# Editing a minibinder against a DUF1653 protein

The starting design is a 94-residue minibinder that lies against a largely β-stranded surface of its target, a DUF1653 domain-containing protein from Robinsoniella. Every structure and binding effect described here is computed rather than measured.

Target sequence: MRGLLSREIEQYGFICHCTEKDEMYYLTTGKTTTLYIIGSAEPHDEYEDEEEFYYTFFKEKRWQENAEIETYADHLDLLQMAERVHKYMANRARYVTTLKNMELRKQQKERMRYDK

Starting binder sequence: SEEKRRQRELYRRIAAFLRRWAREHPDGLVTEEFKNALMREIKRVVRELLYPIGAPRNAVLAAQYRAFAGFKELVERYGIEGAAREVERLARAV

Folding the sequences together gives this model.
């Protein structure tokens, strides 16, 4: 079953596991790192019979028996979640490129030092 | 280890749920009602196992949905009753 958010984020390679009431998307970004987007209905605090649908967006790092959570956003509606994940993925692409360029520059400087 | 003990308990309780469901629904169909009930049971069990040790909310969510993906795959492969047997075997192997 595809969730409401699926069309907006499928370009990023998220795997979708959705039911009628829950949406889960995850993306493994490293050996120990997984991004999660989880949407579910939450009971309204003031009116028990009413439910509101919200997303949370976070990263989990797991190694051996340890886990670390970094929450990027919580309590977002569909449009807010789509915007947030698009911004995250754009920033991640720039960050990854920056790290690659820094490593290439370091390798270039090291090679020039030895050539002299 | 305590994480292995919790994982065994999760498997044991989900296997019991799958056996109970199969008895109550002998046609063996994997319906949306079944998937919703499975998710509810996983949510309850994982909360009961992780809240006492202070796990953060998003760690609980990750564990719940990771478990759902895994159990759903077993049900798709073996059927509901077959998945119950496989989950019991996995519980003993933890």
């Amino acid at each position: 079953m595809r969730g409401l958010l699926s069309r907006e984020i499928e370009q990023y390679g998220f795997i979708c596991h959705c039911t009628e009431k829950d949406e889960m998307y995850y993306l493994t970004t490293g050996k120990t790192t997984t991004l999660y987007i989880i949407g579910s209905a939450e009971p309204h605090d003031e009116y028990e019979d009413e439910e509101e649908f919200y997303y949370t967006f976070f990263k989990e790092k797991r190694w051996q028996e340890n886990a670390e959570i970094e929450t990027y956003a919580d309590h977002l509606d569909l449009l807010q979640m789509a915007e947030r994940v698009h911004k995250y993925m754009a920033n991640r692409a720039r960050y990854v490129t920056t790290l690659k360029n820094m490593e290439l520059r370091k390798q270039q400087k090291e090679r020039m030092r030895y050539d002299k | 280890s305590e994480e292995k003990r919790r994982q065994r308990e999760l498997y044991r309780r989900i296997a019991a749920f799958l056996r109970r469901w199969a008895r109550e629904h002998p046609d063996g169909l994997v319906t949306e009602e079944f998937k919703n009930a499975l998710m509810r049971e996983i949510k309850r069990v994982v909360r009961e196992l992780l809240y006492p040790i202070g796990a953060p909310r998003n760690a609980v969510l990750a564990a719940q949905y990771r478990a759902f993906a895994g159990f759903k795959e077993l049900v798709e492969r073996y059927g509901i009753e077959g998945a119950a047997r496989e989950v019991e075997r996995l519980a003993r192997a933890v």

Residues belong to the binder unless identified as the target's. Helix 3 supplies most of the contacts: Ala62 rests on target Tyr36 and Phe58, Tyr65 lies over target Met24 and Ile38, and Arg57 and Arg66 form salt bridges on either side. Helix 2 runs past target Glu20 and Asp22, while the binder's N-terminus reaches target Arg62 and Glu65.

Each round edits the best design so far, called the baseline, and is judged against it.

## Round 1: Glu2 to Pro and Glu3 to Ala

Both edits fall at the start of helix 1. Glu2 has no lasting contact with the target, while Glu3 forms a salt bridge with target Arg62 and lies against the like-charged target Glu65.

For this variant, the predicted affinity holds steady, and the baseline is unchanged. Pro2 makes no lasting contact either, and Ala3 only grazes target Glu65. Losing an attraction and a repulsion together may leave little net effect.

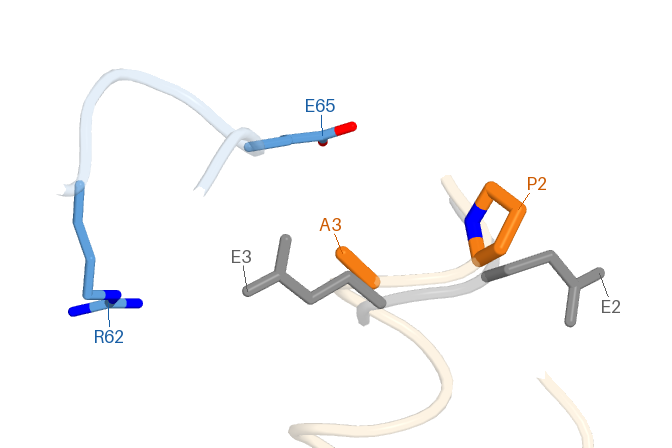
Glu2 to Pro and Glu3 to Ala near target Arg62 and Glu65, with old side chains in gray, new ones in orange and target residues in blue. The close-ups each come from a single predicted structure, whose polar contacts are dashed; the text counts only contacts that most of the models share.

## Round 2: Glu32 to Arg and Arg66 to His

Glu32, in helix 2, touches another acid, target Glu20. Arg66, in helix 3, pairs with target Glu60, hydrogen-bonds to target Tyr36 and leans on target Arg62.

As long as both edits are included, the binder is expected to fall far short of the baseline, so neither is kept. The variant cannot be placed reliably on the target. Histidine, shorter and mostly neutral, probably cannot maintain the salt bridge, but the charge reversal at position 32 may also contribute.

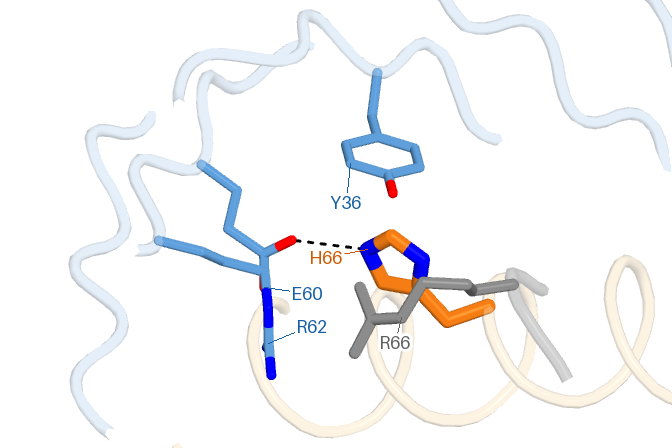
Arg66 to His, with target Tyr36, Glu60 and Arg62.

## Round 3: Arg57 to Ala and Phe68 to Asn

In helix 3, Arg57 forms a salt bridge with target Asp74, and Phe68 rests against target Thr19.

If these edits go ahead, the baseline is predicted to be much the better binder, so it stays. No dependable binding arrangement emerges for the variant. It gives up both a charge pair and an aromatic surface, and their costs cannot be separated.

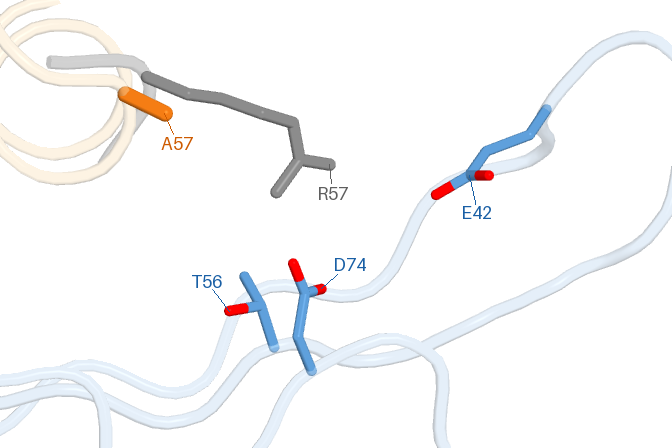
Arg57 to Ala, overlaid on the baseline's pose, with target Glu42, Thr56 and Asp74.

## Round 4: Lys35 to Tyr

Lys35 sits in helix 2 and has no consistent partner on the target.

Under this edit, modelled binding is essentially unaffected, and the baseline keeps its lysine. Tyr35 just brushes target Thr19. Asn36 gains a hydrogen bond to the backbone of target Glu20 and Met39 meets target Thr19, but Arg66 loses its hydrogen bond to target Tyr36. These shifts may roughly cancel.

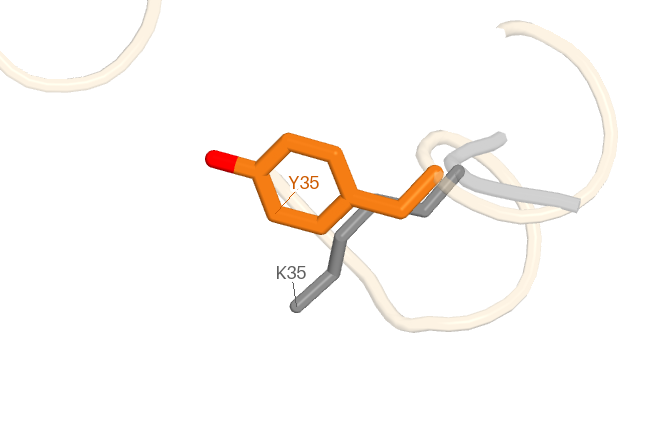
Lys35 to Tyr, with no target residue near enough to be drawn.

## Round 5: Tyr65 to Met

Tyr65, in helix 3, lies at the center of the interface. It hydrogen-bonds to target Asp22 and covers target Met24 and Ile38.

The Met65 variant's affinity is estimated to be far higher than the baseline's, and it becomes the new baseline. Met65 settles against target Met24, Tyr25, Tyr26 and Tyr36. In helix 2, Met39 now meets target Thr19 and Met24, and Asn36 bonds to the backbone of target Glu20. This largely hydrophobic patch seems to suit a nonpolar side chain smaller than tyrosine, even at the cost of a hydrogen bond.

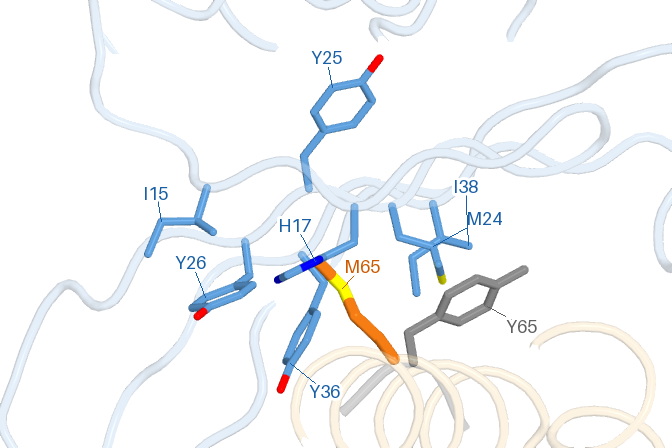
Tyr65 to Met, among target residues including Met24, Tyr25, Tyr26, Tyr36 and Ile38.

## Round 6: Ala62 to Arg

Ala62, in helix 3, presents its methyl group to the rings of target Tyr36 and Phe58.

For the Arg62 variant, the computed affinity declines sharply, and alanine stays. The variant has no trustworthy pose from which to read contacts. A long, charged side chain probably cannot fit where the helix passes so close to the target's strands.

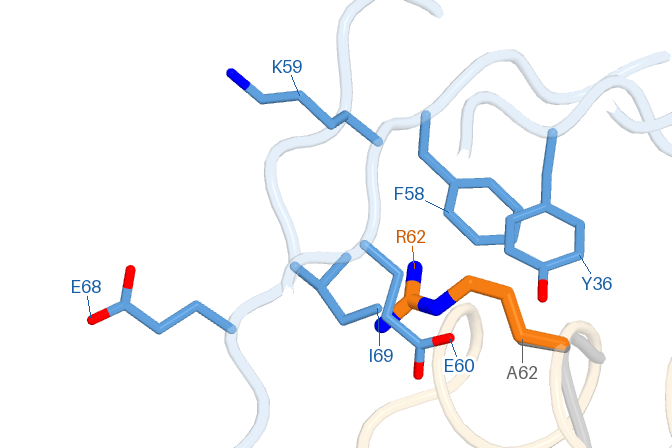
Ala62 to Arg, overlaid on the baseline's pose, with target residues including Tyr36, Phe58 and Glu60.

## Round 7: Met39 to Glu

Met39 extends from helix 2 to target Thr19 and Met24.

With Glu39 included, the binder is expected to underperform the baseline by a wide margin, and the edit is dropped. Glu39 hydrogen-bonds to target Thr19, but loses target Met24 and sits near the negative target Asp22. The hydrogen bonds from Asn36 to the target Glu20 backbone and from Lys72 to target His17 also disappear. The likely cost is replacing nonpolar packing with a carboxylate beside another acid.

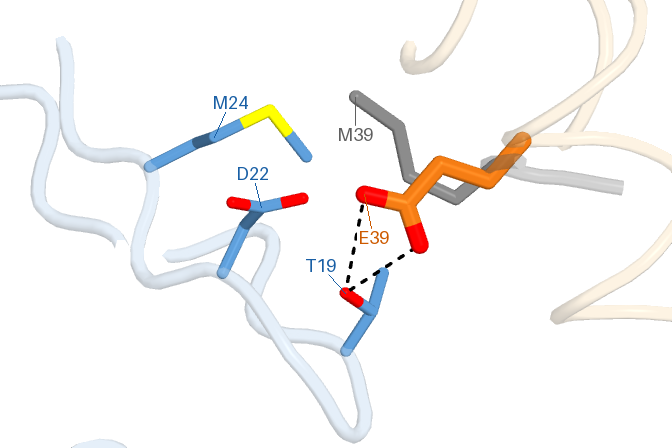
Met39 to Glu, with target Thr19, Asp22 and Met24.

## Round 8: Arg40 to Glu

This edit reverses the charge of Arg40, a helix 2 residue with no persistent target contact.

If it goes ahead, the baseline is predicted to be outperformed, so Glu40 is carried forward. The only new interaction is its proximity to target Asp22, which should be repulsive. The contacts do not explain this gain.

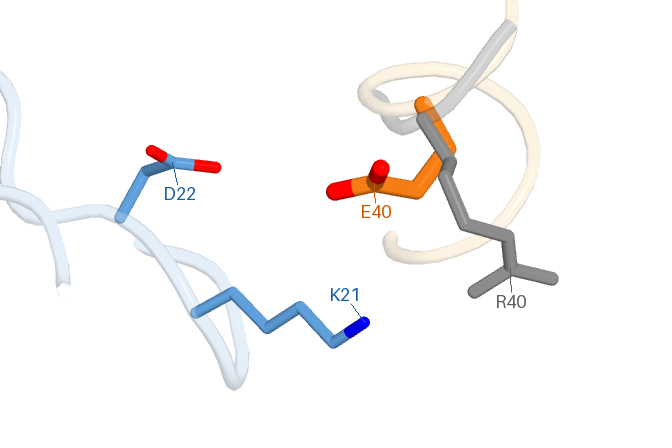
Arg40 to Glu, with target Lys21 and Asp22.

## Round 9: Asn36 to Asp and Arg66 to Lys

Asn36, in helix 2, touches the target's loop residue Glu20 and hydrogen-bonds to its backbone. Arg66 pairs with target Glu60 and lies against target Arg62.

Under these edits, predicted binding is worse, and the baseline stands. Asp36 keeps a backbone hydrogen bond but brings a negative charge close to target Glu20. Lys66 keeps the salt bridge while no longer resting on target Arg62. Repulsion at position 36 is a plausible cause, although neither edit is tested alone.

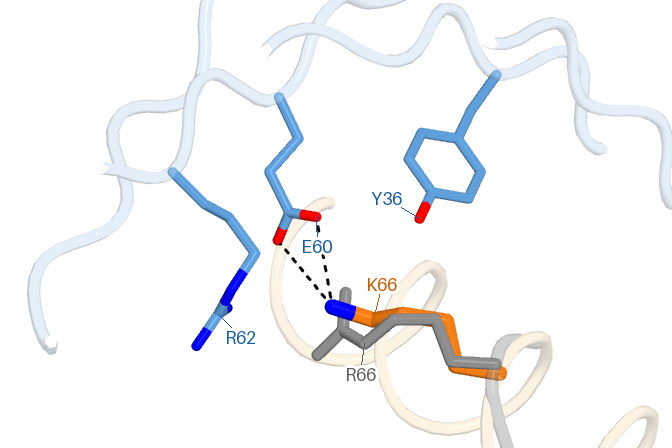
Arg66 to Lys, with target Tyr36, Glu60 and Arg62.

## Round 10: Lys43 to Ile

Lys43, in helix 2, lies along target Asp22 and forms a salt bridge with it.

The Ile43 variant's affinity is estimated to be far lower than the baseline's, so lysine remains. Isoleucine scarcely reaches target Asp22 and has no charge to offer it. A new contact between Leu61 and target Phe58 apparently cannot make up for the lost salt bridge.

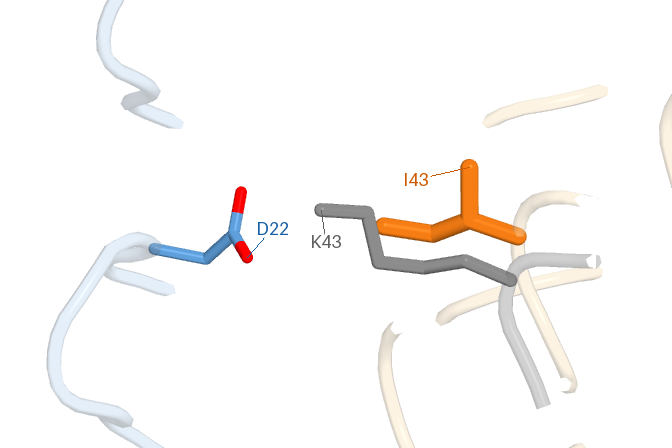
Lys43 to Ile, with target Asp22.

## Round 11: Met65 to Val and Arg66 to Lys

In the baseline, Met65 contacts target Met24, Tyr25, Tyr26, Tyr36 and Ile38. Its neighbor Arg66 still bridges to target Glu60 beside target Arg62.

For this variant, the predicted affinity improves, and both edits enter the baseline. Val65 covers the same patch apart from target Tyr25, and Lys66 preserves the salt bridge. Compact valine may pack there while giving up less flexibility than methionine does, but the gain cannot be assigned to either edit alone.

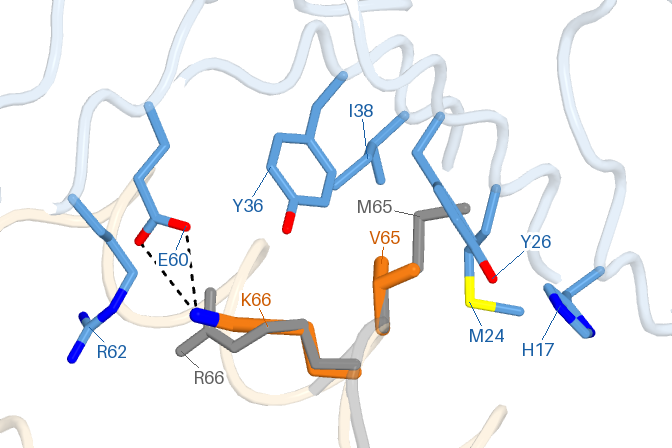
Met65 to Val and Arg66 to Lys, with target residues including Met24, Tyr26, Tyr36, Ile38 and Glu60.

## Round 12: Lys43 to Met and Ala59 to Thr

Lys43 pairs with target Asp22, while Ala59, in helix 3, sits against target Ile69.

As long as this pair is included, the binder is expected to trail far behind the baseline, and both edits are discarded. Met43 touches target Asp22 and Met24 without a salt bridge, Thr59 hardly meets target Ile69, and Asn36 loses its hydrogen bonding to target Glu20. Together with round 10, this suggests that packing cannot replace the charge at position 43, though Thr59 may share the blame.

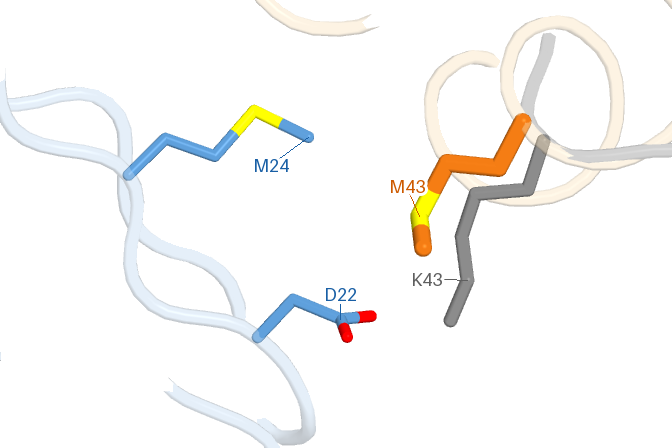
Lys43 to Met, with target Asp22 and Met24.

## Round 13: Asn58 to Thr and Phe68 to Leu

In helix 3, Asn58 touches target Phe58 and hydrogen-bonds to target Thr71. Phe68 now spans target His17, Thr19 and Met24.

If these edits go ahead, the baseline is predicted to remain by far the better binder, so it is retained. Thr58 contacts target Phe58 and Ile69 but lacks the hydrogen bond, and Leu68 reaches only target His17. Asn36 also loses its hydrogen bonding to target Glu20. Either the missing polar contacts or the reduced coverage at position 68 could account for the drop.

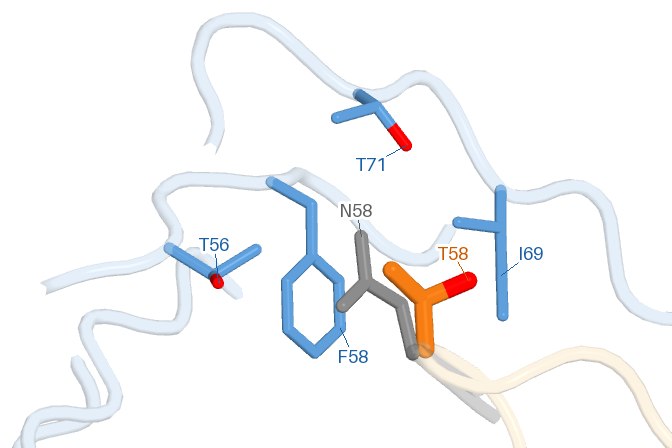
Asn58 to Thr, with target Thr56, Phe58, Ile69 and Thr71.

## Round 14: Lys35 to Tyr

The edit from round 4 returns on a different baseline, in which Lys35 lightly brushes target Thr19.

Under this edit, computed binding is better, and Tyr35 is adopted. The tyrosine itself still only skims target Thr19, but packing appears elsewhere: Met39 with target Asp22, Ala69 with target Tyr26, and Lys72 with target His17. The benefit may come indirectly from closer seating of the helices. Since the same edit made little difference earlier, its effect appears to depend on the surrounding sequence.

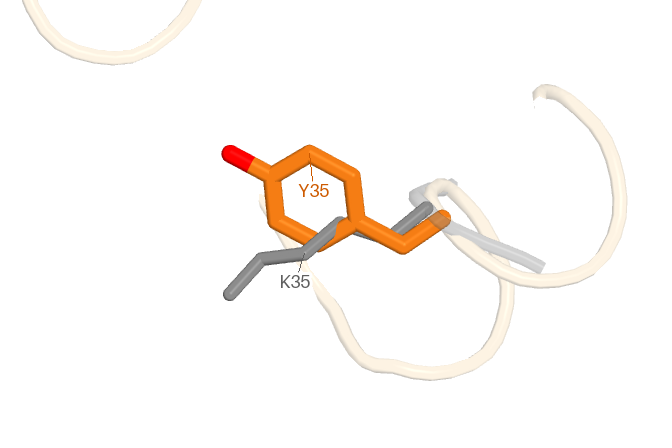
Lys35 to Tyr, with no target residue within drawing range.

## Round 15: Val65 to Gln

Val65 sits among target Met24, Tyr26, Tyr36 and Ile38.

The Gln65 variant's affinity is estimated to be far below the baseline's, and valine stays. Glutamine loses target Ile38, while Ala69 parts from target Tyr26 and Lys72 from target His17. Glutamine resembles methionine in size, so the problem is probably the burial of a polar amide against a hydrophobic surface.

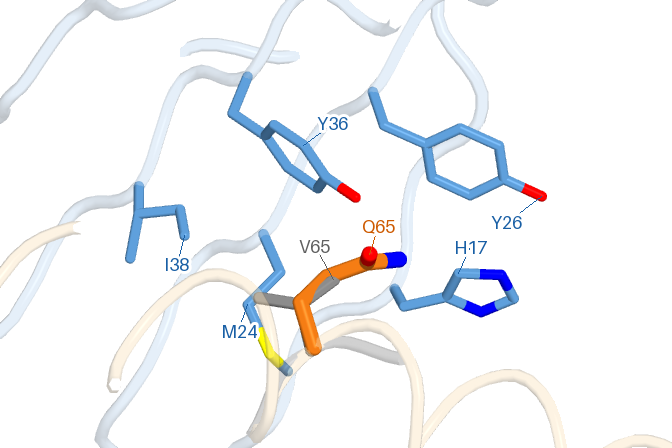
Val65 to Gln, with target His17, Met24, Tyr26, Tyr36 and Ile38.

## Round 16: Lys72 to Met

Lys72, in helix 3, lies against target His17 and hydrogen-bonds to it.

For the Met72 variant, the predicted affinity declines, so lysine is kept. Methionine finds no stable contact with the target, which suggests that lysine's amino group is what holds this position to the histidine.

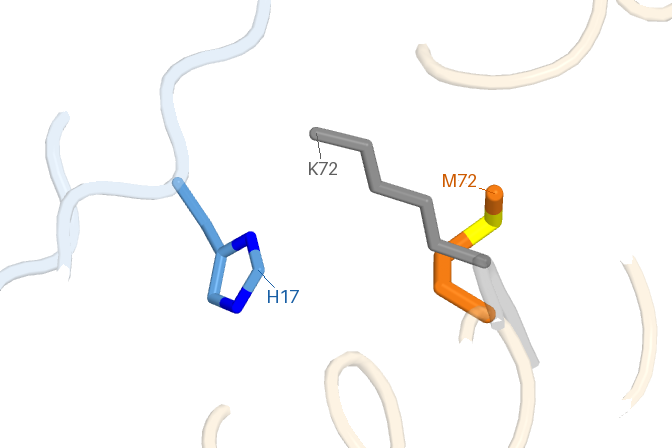
Lys72 to Met, with target His17.

## The final design

The best design is the baseline from round 14, which is predicted to bind far better than the start and has a confidently modelled interface. Its net edits are Lys35 to Tyr, Arg40 to Glu, Tyr65 to Val (by way of Met) and Arg66 to Lys.

Final binder sequence: SEEKRRQRELYRRIAAFLRRWAREHPDGLVTEEFYNALMEEIKRVVRELLYPIGAPRNAVLAAQVKAFAGFKELVERYGIEGAAREVERLARAV

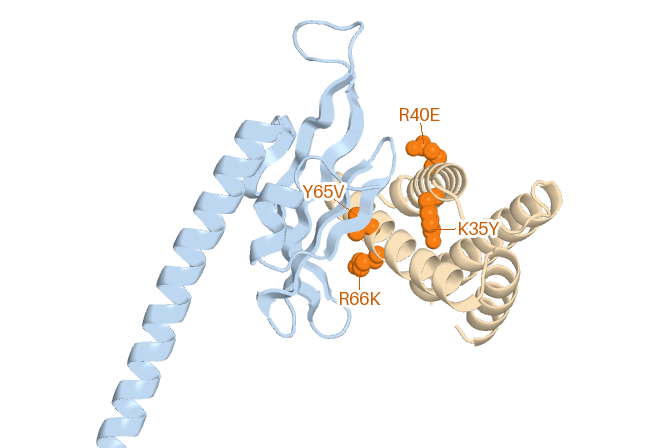
The final complex, with the target in pale blue, the binder in pale orange and side chains that differ from the start as orange spheres.

## What this target wants from a binder

The predictions favor a nonpolar center against the target's strands: valine or methionine at position 65, a small residue such as alanine at 62, and methionine at 39. Phe68 probably extends this surface, although it is only edited alongside other positions.

Around that center, they favor complementary polar groups, most clearly Lys43 opposite target Asp22 and Lys72 at target His17. Paired edits give less certain support to Arg57 opposite target Asp74, lysine or arginine at 66 opposite target Glu60, and neutral, hydrogen-bonding asparagines at 36 and 58. Tyr35 and Glu40 improve predicted binding in this design, but their own contacts offer no general rule.

The changes to avoid are those that the predictions penalize heavily even as single edits: a long, charged side chain at 62, a polar amide or bulky tyrosine at 65, an acid at 39, and loss of the positive charge at 43.